User: An asparagine on a strand of 5-hydroxymethyl-dUMP N-hydrolase sits among the target residues that my 76-residue minibinder covers.

The target sequence is: MNIYFCGSIRGGRQDVVIYQTIVKKLQQYGNVLTEHVSYDSLSDKGEDKDGDKAIHDRDVQWLTMSDVIVAEVTQPSLGVGYELGRAVAMNKRILCLFRPFSGKVLSAMIRGASAKPLFQVQDYKEDEVENILEEYFETLTKN

The starting design is: GEKEKVAEKVKELADKAEKVAEEASKQPEITSKTPIGRAMMSVNKEMNELARNNDDETRERAMALIQYMWAKALGQ

Structure prediction before any mutation:
């Protein structure tokens, strides 16, 4: 099972910690494709070299090769929103993870896209995320 | 010992990653429909397994190799 993980590259320390927790858990269920490879992968600017076309093409190639998309959507990101739109158009299975106690409001374009079984929006607290992922992937692999 | 066997596996995968990324960089696209795209995904899978099954130091090396492999394959 190929899994694409995405989240904002503009997040703070809480975001980088939860992204790494999620990636580590997802690796129990499949082959993870992600730019979130270390605790140092977040920045306030992102990659500036060669830059925009290569990033776009990489992400679209990863989406195309993946069976399941997991997106952390708490920190607003046009890039994550674009990738989710492309994934919906490809009929991919999508799990969006949102932290309701973050002080953020999830876009209606994402929350309103919820339509099981292919597009699931799941509110979570950090200490729940591993159990939420476990239940999600158990449901996928049962059949 | 066991640390030496893991270090040998990391080196083996680093060599594989270098080779598949170099060949992939000559392709217009990387997809699972081509032999090189499948090879990239196979190395990515081995790196994920290494990261999952070992200590934090080995995990950090495996994840860094993944980042390197994809950056090289895409001309970054």
């Amino acid at each position: 099972m190929n899994i694409y993980f995405c989240g904002s590259i503009r997040g703070g320390r809480q975001d980088v910690v939860i992204y790494q927790t999620i990636v580590k858990k997802l690796q129990q269920y499949g082959n993870v494709l992600t730019e979130h490879v270390s605790y140092d992968s977040l920045s306030d600017k992102g990659e500036d070299k060669d830059g925009d076309k290569a990033i776009h093409d990489r992400d679209v190639q990863w989406l195309t090769m993946s069976d399941v998309i997991v997106a952390e959507v708490t920190q607003p990101s046009l890039g994550v929103g674009y990738e989710l739109g492309r994934a919906v158009a490809m009929n991919k299975r999508i799990l969006c993870l949102f932290r309701p106690f973050s002080g953020k409001v999830l876009s209606a374009m994402i929350r309103g896209a919820s339509a099981k079984p292919l597009f699931q929006v799941q509110d979570y607290k950090e200490d729940e995320v591993e159990n939420i992922l476990e239940e999600y992937f158990e449901t996928l692999t049962k059949n | 010992g066991e640390k030496e066997k893991v270090a040998e596996k990391v080196k083996e995968l680093a060599d594989k990653a270098e080779k598949v990324a170099e060949e992939a960089s000559k392709q217009p696209e990387i997809t699972s429909k081509t032999p090189i795209g499948r090879a990239m995904m196979s190395v990515n899978k081995e790196m994920n397994e290494l990261a999952r099954n070992n200590d934090d130091e080995t995990r950090e090396r495996a994840m860094a190799l993944i980042q390197y492999m994809w950056a090289k394959a895409l001309g970054q």

How do they meet?

Expert: Every structure and binding effect here is a prediction, and none is measured. That asparagine is target N31. On binder helix 2, N44, N48 and the backbone at M41 and K45 form hydrogen bonds with it. Helix 3 lies against target K24, Q27, L33, V37, R58, W62 and M65. The starting design is the running best until a candidate improves on it.

User: What does the binder mutation Q76→W do?

Expert: Q76 ends the binder chain and rests on target A54. Tryptophan there is predicted to destabilize the complex greatly. No reliable binding arrangement emerges, so a poor fit for the bulky ring is only a guess.

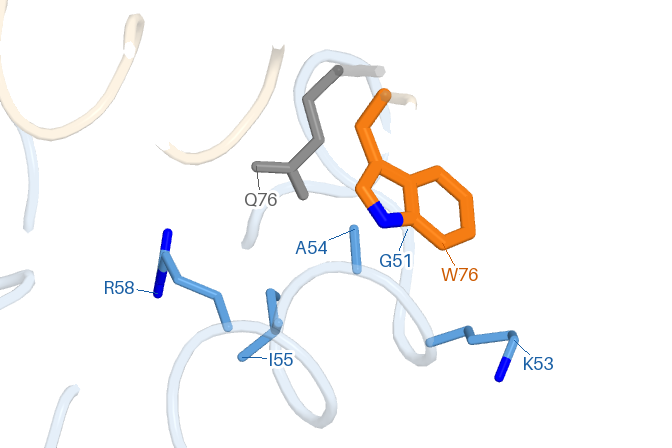
Q76→W is shown near target A54, I55 and R58, with the old side chain gray, the new one orange and target residues blue. Only one of the repeated predictions is pictured each time, with dashes for its possible hydrogen bonds; the discussion ignores those that don't recur across predictions.

User: And A51→G, in helix 2?

Expert: A51 only grazes target Q27. The mutation is computed to be highly unfavorable, leaving the binder's placement uncertain. So faint a contact explains little, but glycine's flexibility may weaken the helix.

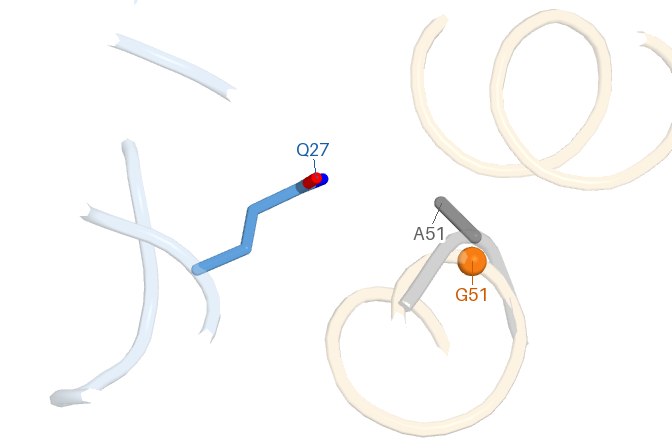
A51→G appears beside target Q27.

User: Binder M41 nestles against target N2, L33 and M65. How does M41→Q fare?

Expert: It is predicted to destabilize the complex severely, and no dependable pose is found. Glutamine has a similar reach, but its polar amide probably suits this largely greasy patch poorly.

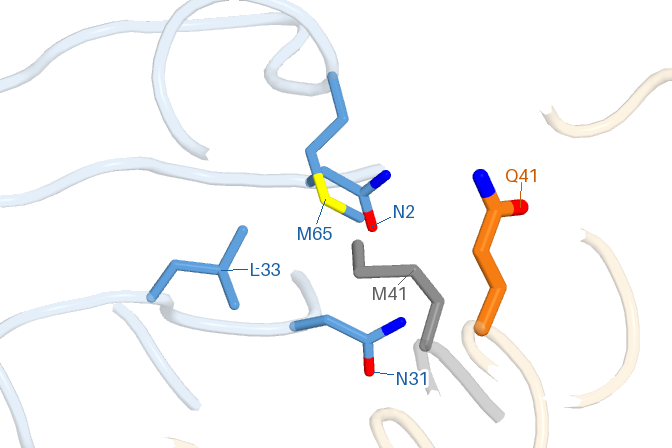
M41→Q is drawn with target N2, N31, L33 and M65.

User: What about N44→Q?

Expert: Binder N44 hydrogen-bonds to target N31 and the backbone of V32. This candidate is computed to be unfavorable. Q44 bonds instead to the backbone of target L33 and leans on W62, and the binder shifts. Its N48 now touches target E35, its R52 forms a salt bridge with E35, and its R59 meets target Y39. However, binder M41 leaves target N2, and both M41 and K45 lose their backbone bonds to N31. The extra methylene seems to push the network out of register.

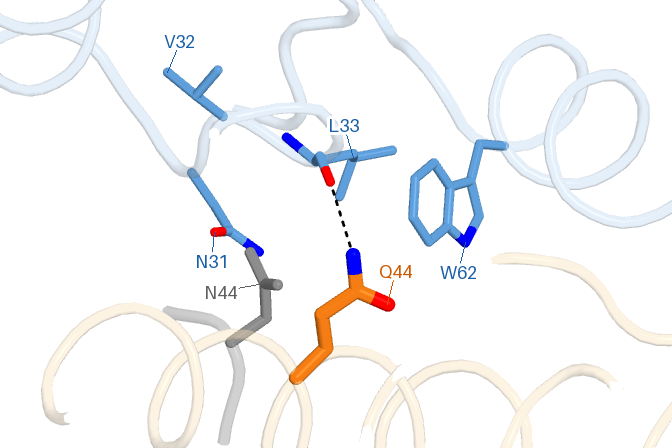
N44→Q is shown among target N31, V32, L33 and W62.

User: How does Q76→E compare with the running best?

Expert: Replacing the amide beside target A54 with an acid is computed to be very unfavorable. The binder has no trustworthy placement. Since tryptophan also fares badly, charge alone is unlikely to explain this position.

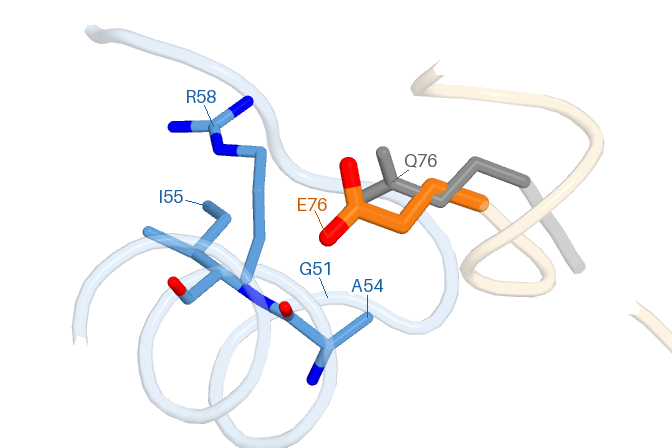
Q76→E is overlaid on the earlier pose, near target A54, I55 and R58.

User: Binder I30, in a loop, brushes target Q61 and M65. What follows from I30→A?

Expert: The complex is predicted to be strongly destabilized, with no clear docking position. Those light contacts do not account for it, though isoleucine might help shape the loop.

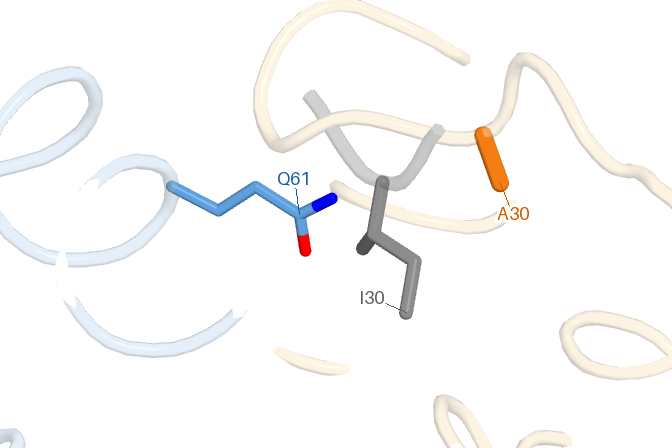
I30→A is superimposed on the earlier pose beside target Q61.

User: And L74→I, in helix 3?

Expert: L74 lies against target R58. Its isomer is computed to be far less favorable, and the pose is unresolved. Branching next to the backbone may suit the helix less well or limit the reach toward the target.

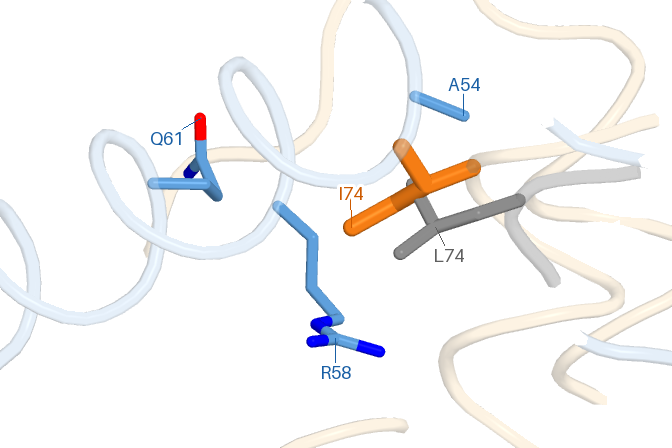
L74→I appears with target A54, R58 and Q61.

User: What happens with S32→A?

Expert: S32, in a binder loop, skims target M65. Predicted stability is essentially unchanged, so the running best keeps serine. Alanine makes the same glancing contact, suggesting that the hydroxyl adds little.

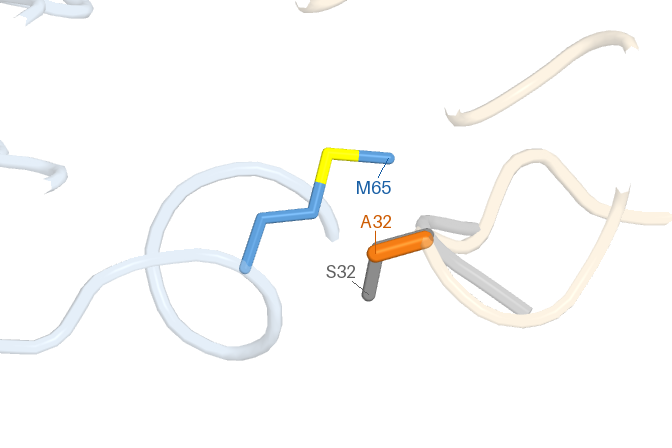
S32→A is drawn next to target M65.

User: Binder N48 hydrogen-bonds to target Q27, N31 and the backbone of V32. What does N48→K do?

Expert: Lysine is predicted to destabilize the complex sharply, and no credible pose remains. An amide both donates and accepts hydrogen bonds, a role that the longer, donor-only lysine probably cannot fill.

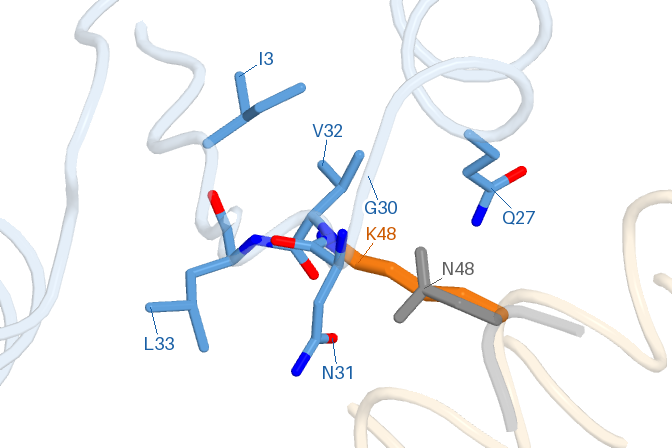
N48→K is laid over the earlier pose, near target Q27, N31 and V32.

User: How about K45→T?

Expert: Binder K45 rests against target N31 and makes a backbone hydrogen bond to it. The mutation is computed to be very unfavorable, with the binder's position left in doubt. Threonine is a poorer helix former and may disturb that backbone geometry.

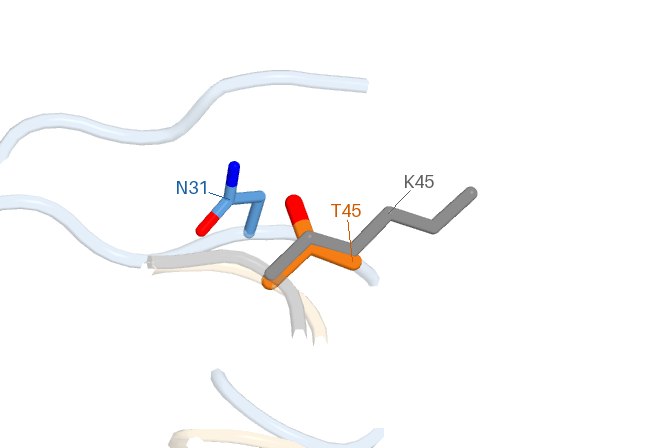
K45→T is placed on the earlier pose beside target N31.

User: What if the mutation is N48→L?

Expert: This removes the amide bonded to target Q27, N31 and V32, and it is predicted to destabilize the complex greatly. The binder docks differently, with L48 against target V32 and T34. Leucine is close in size, so together with lysine it points to a need for the amide's hydrogen bonds.

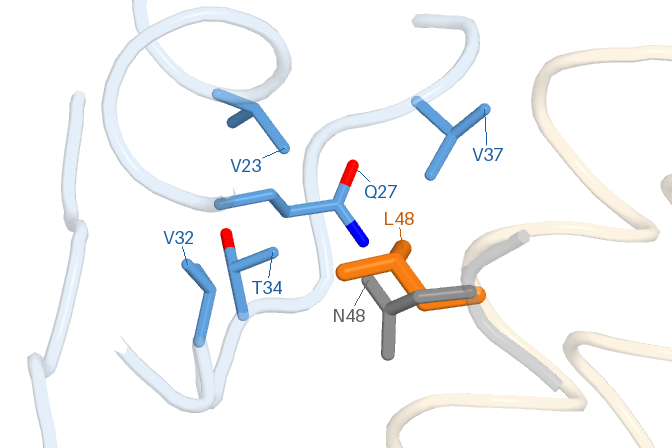
N48→L is shown near target Q27, V32 and T34, with the old binder overlaid on the new pose.

User: And N44→F?

Expert: An aromatic ring replaces the side chain bonded to target N31 and V32. The result is computed to be highly unfavorable. The binder adopts another pose, where F44 meets target R13, V16 and V17. Presumably the ring cannot supply the polar pairing along the strand.

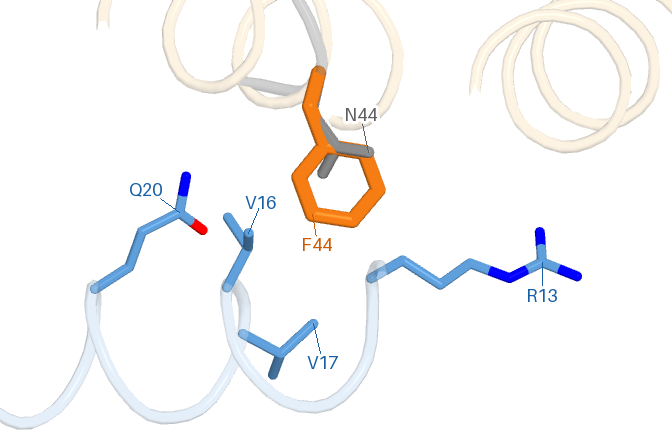
N44→F is shown near target R13, V16 and V17, with the old binder superimposed on the new pose.

User: R52, in helix 2, leans on target Q28. How does R52→H turn out?

Expert: Strong destabilization is predicted, without a convincing arrangement of the partners. Histidine may be too short and rigid to reach the target helix as arginine does.

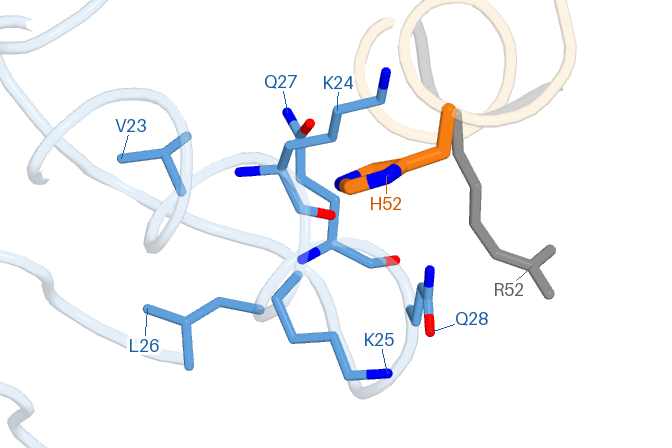
R52→H is set onto the earlier pose, near target K24, Q27 and Q28.

User: What about M47→L, in the same helix?

Expert: M47 makes no lasting contact with the target. The mutation is predicted to stabilize the complex, and this candidate becomes the running best. L47 has no consistent target contact either, so the interface does not explain the gain. Leucine may firm up the binder's own fold.

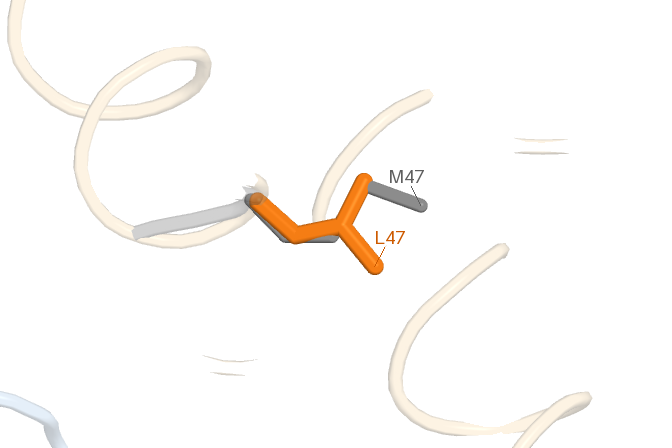
M47→L is shown with no target residue close enough to draw.

User: With L47 carried forward, what does L74→W do?

Expert: It replaces the leucine lying on target R58. The change is computed to be favorable and joins L47 in the running best. W74 spreads across target A54, D57, R58 and Q61, while binder W70 loses touch with target M65. The broad ring probably covers this helical surface in a way neither leucine nor isoleucine can.

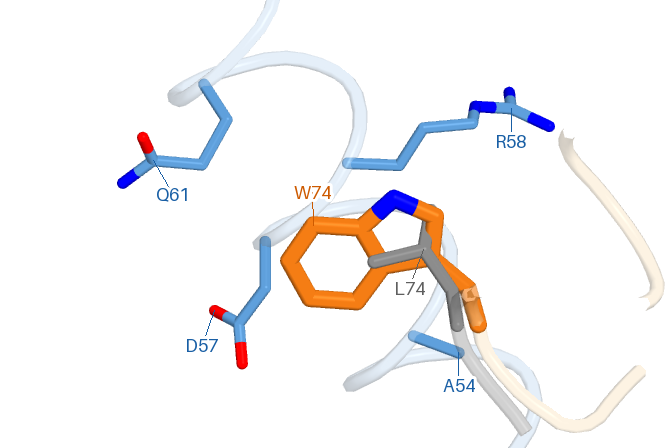
L74→W is drawn with target A54, D57, R58 and Q61.

User: How does N44→L fare on that background?

Expert: Giving up the asparagine bonded to target N31 and V32 is predicted to destabilize the complex severely. No pose can be assigned with confidence. As with glutamine and phenylalanine, the likely lesson is that both length and polarity matter here.

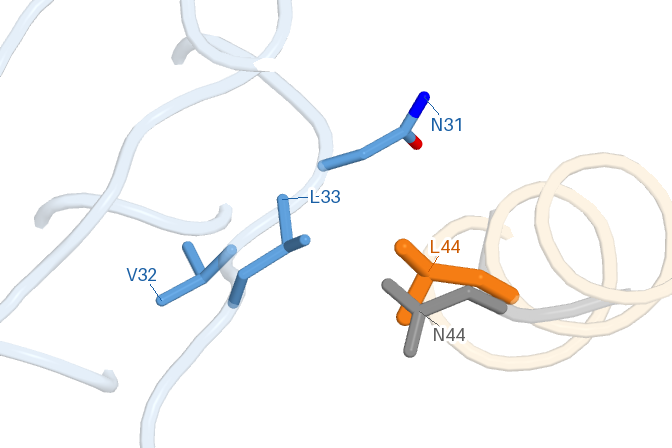
N44→L appears alongside target N31, V32 and L33.

User: And M41→F?

Expert: Binder M41 still sits against target N2, L33 and M65. Phenylalanine is computed to be much less favorable than the running best, and its contacts cannot be established. Taken with glutamine, this suggests that the patch needs a flexible side chain as well as a nonpolar one.

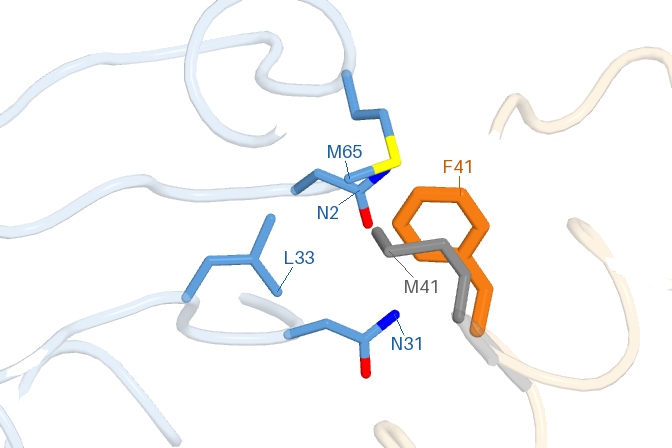
M41→F is shown among target N2, N31, L33 and M65.

User: Which design is best overall, and what does this target want from a binder?

Expert: The best carries M47→L/L74→W and is predicted to form a more stable complex than the starting design, with a confidently modelled interface.

Its sequence is: GEKEKVAEKVKELADKAEKVAEEASKQPEITSKTPIGRAMMSVNKELNELARNNDDETRERAMALIQYMWAKAWGQ

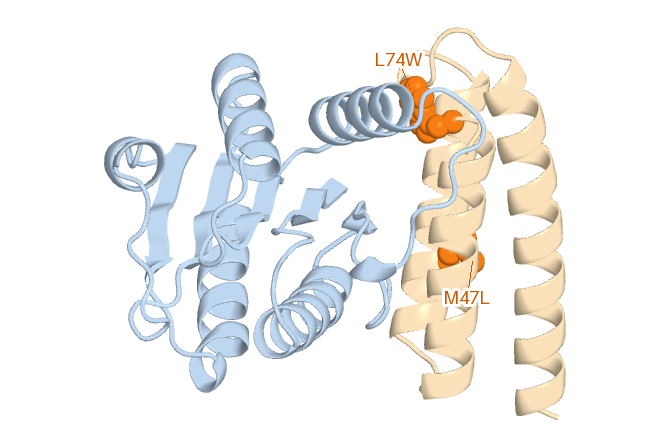
The whole final complex has the target in pale blue and the binder in pale orange, with the M47→L/L74→W side chains as orange spheres.

The predictions favor short amides at binder positions 44 and 48, bonded to target N31 and the backbone of V32. Around them, they favor a flexible, nonpolar methionine at 41 against target L33 and M65, lysine at 45 beside target N31, and arginine at 52 reaching target Q27 and Q28.

On helix 3, they favor tryptophan's broad ring at 74, over the target helix around R58. Binder R59, M63, Q67 and W70 also line the interface, though no candidate tests them. Away from the target, leucine is preferred to methionine at 47, while at the rim, position 32 accepts serine or alanine.

The predictions argue against longer or nonpolar replacements for the interface asparagines, glutamine or phenylalanine at 41, and branching near the backbone at 45 or 74. They also advise care with binder I30, A51 and Q76, which touch little of the target yet tolerate none of the replacements tried.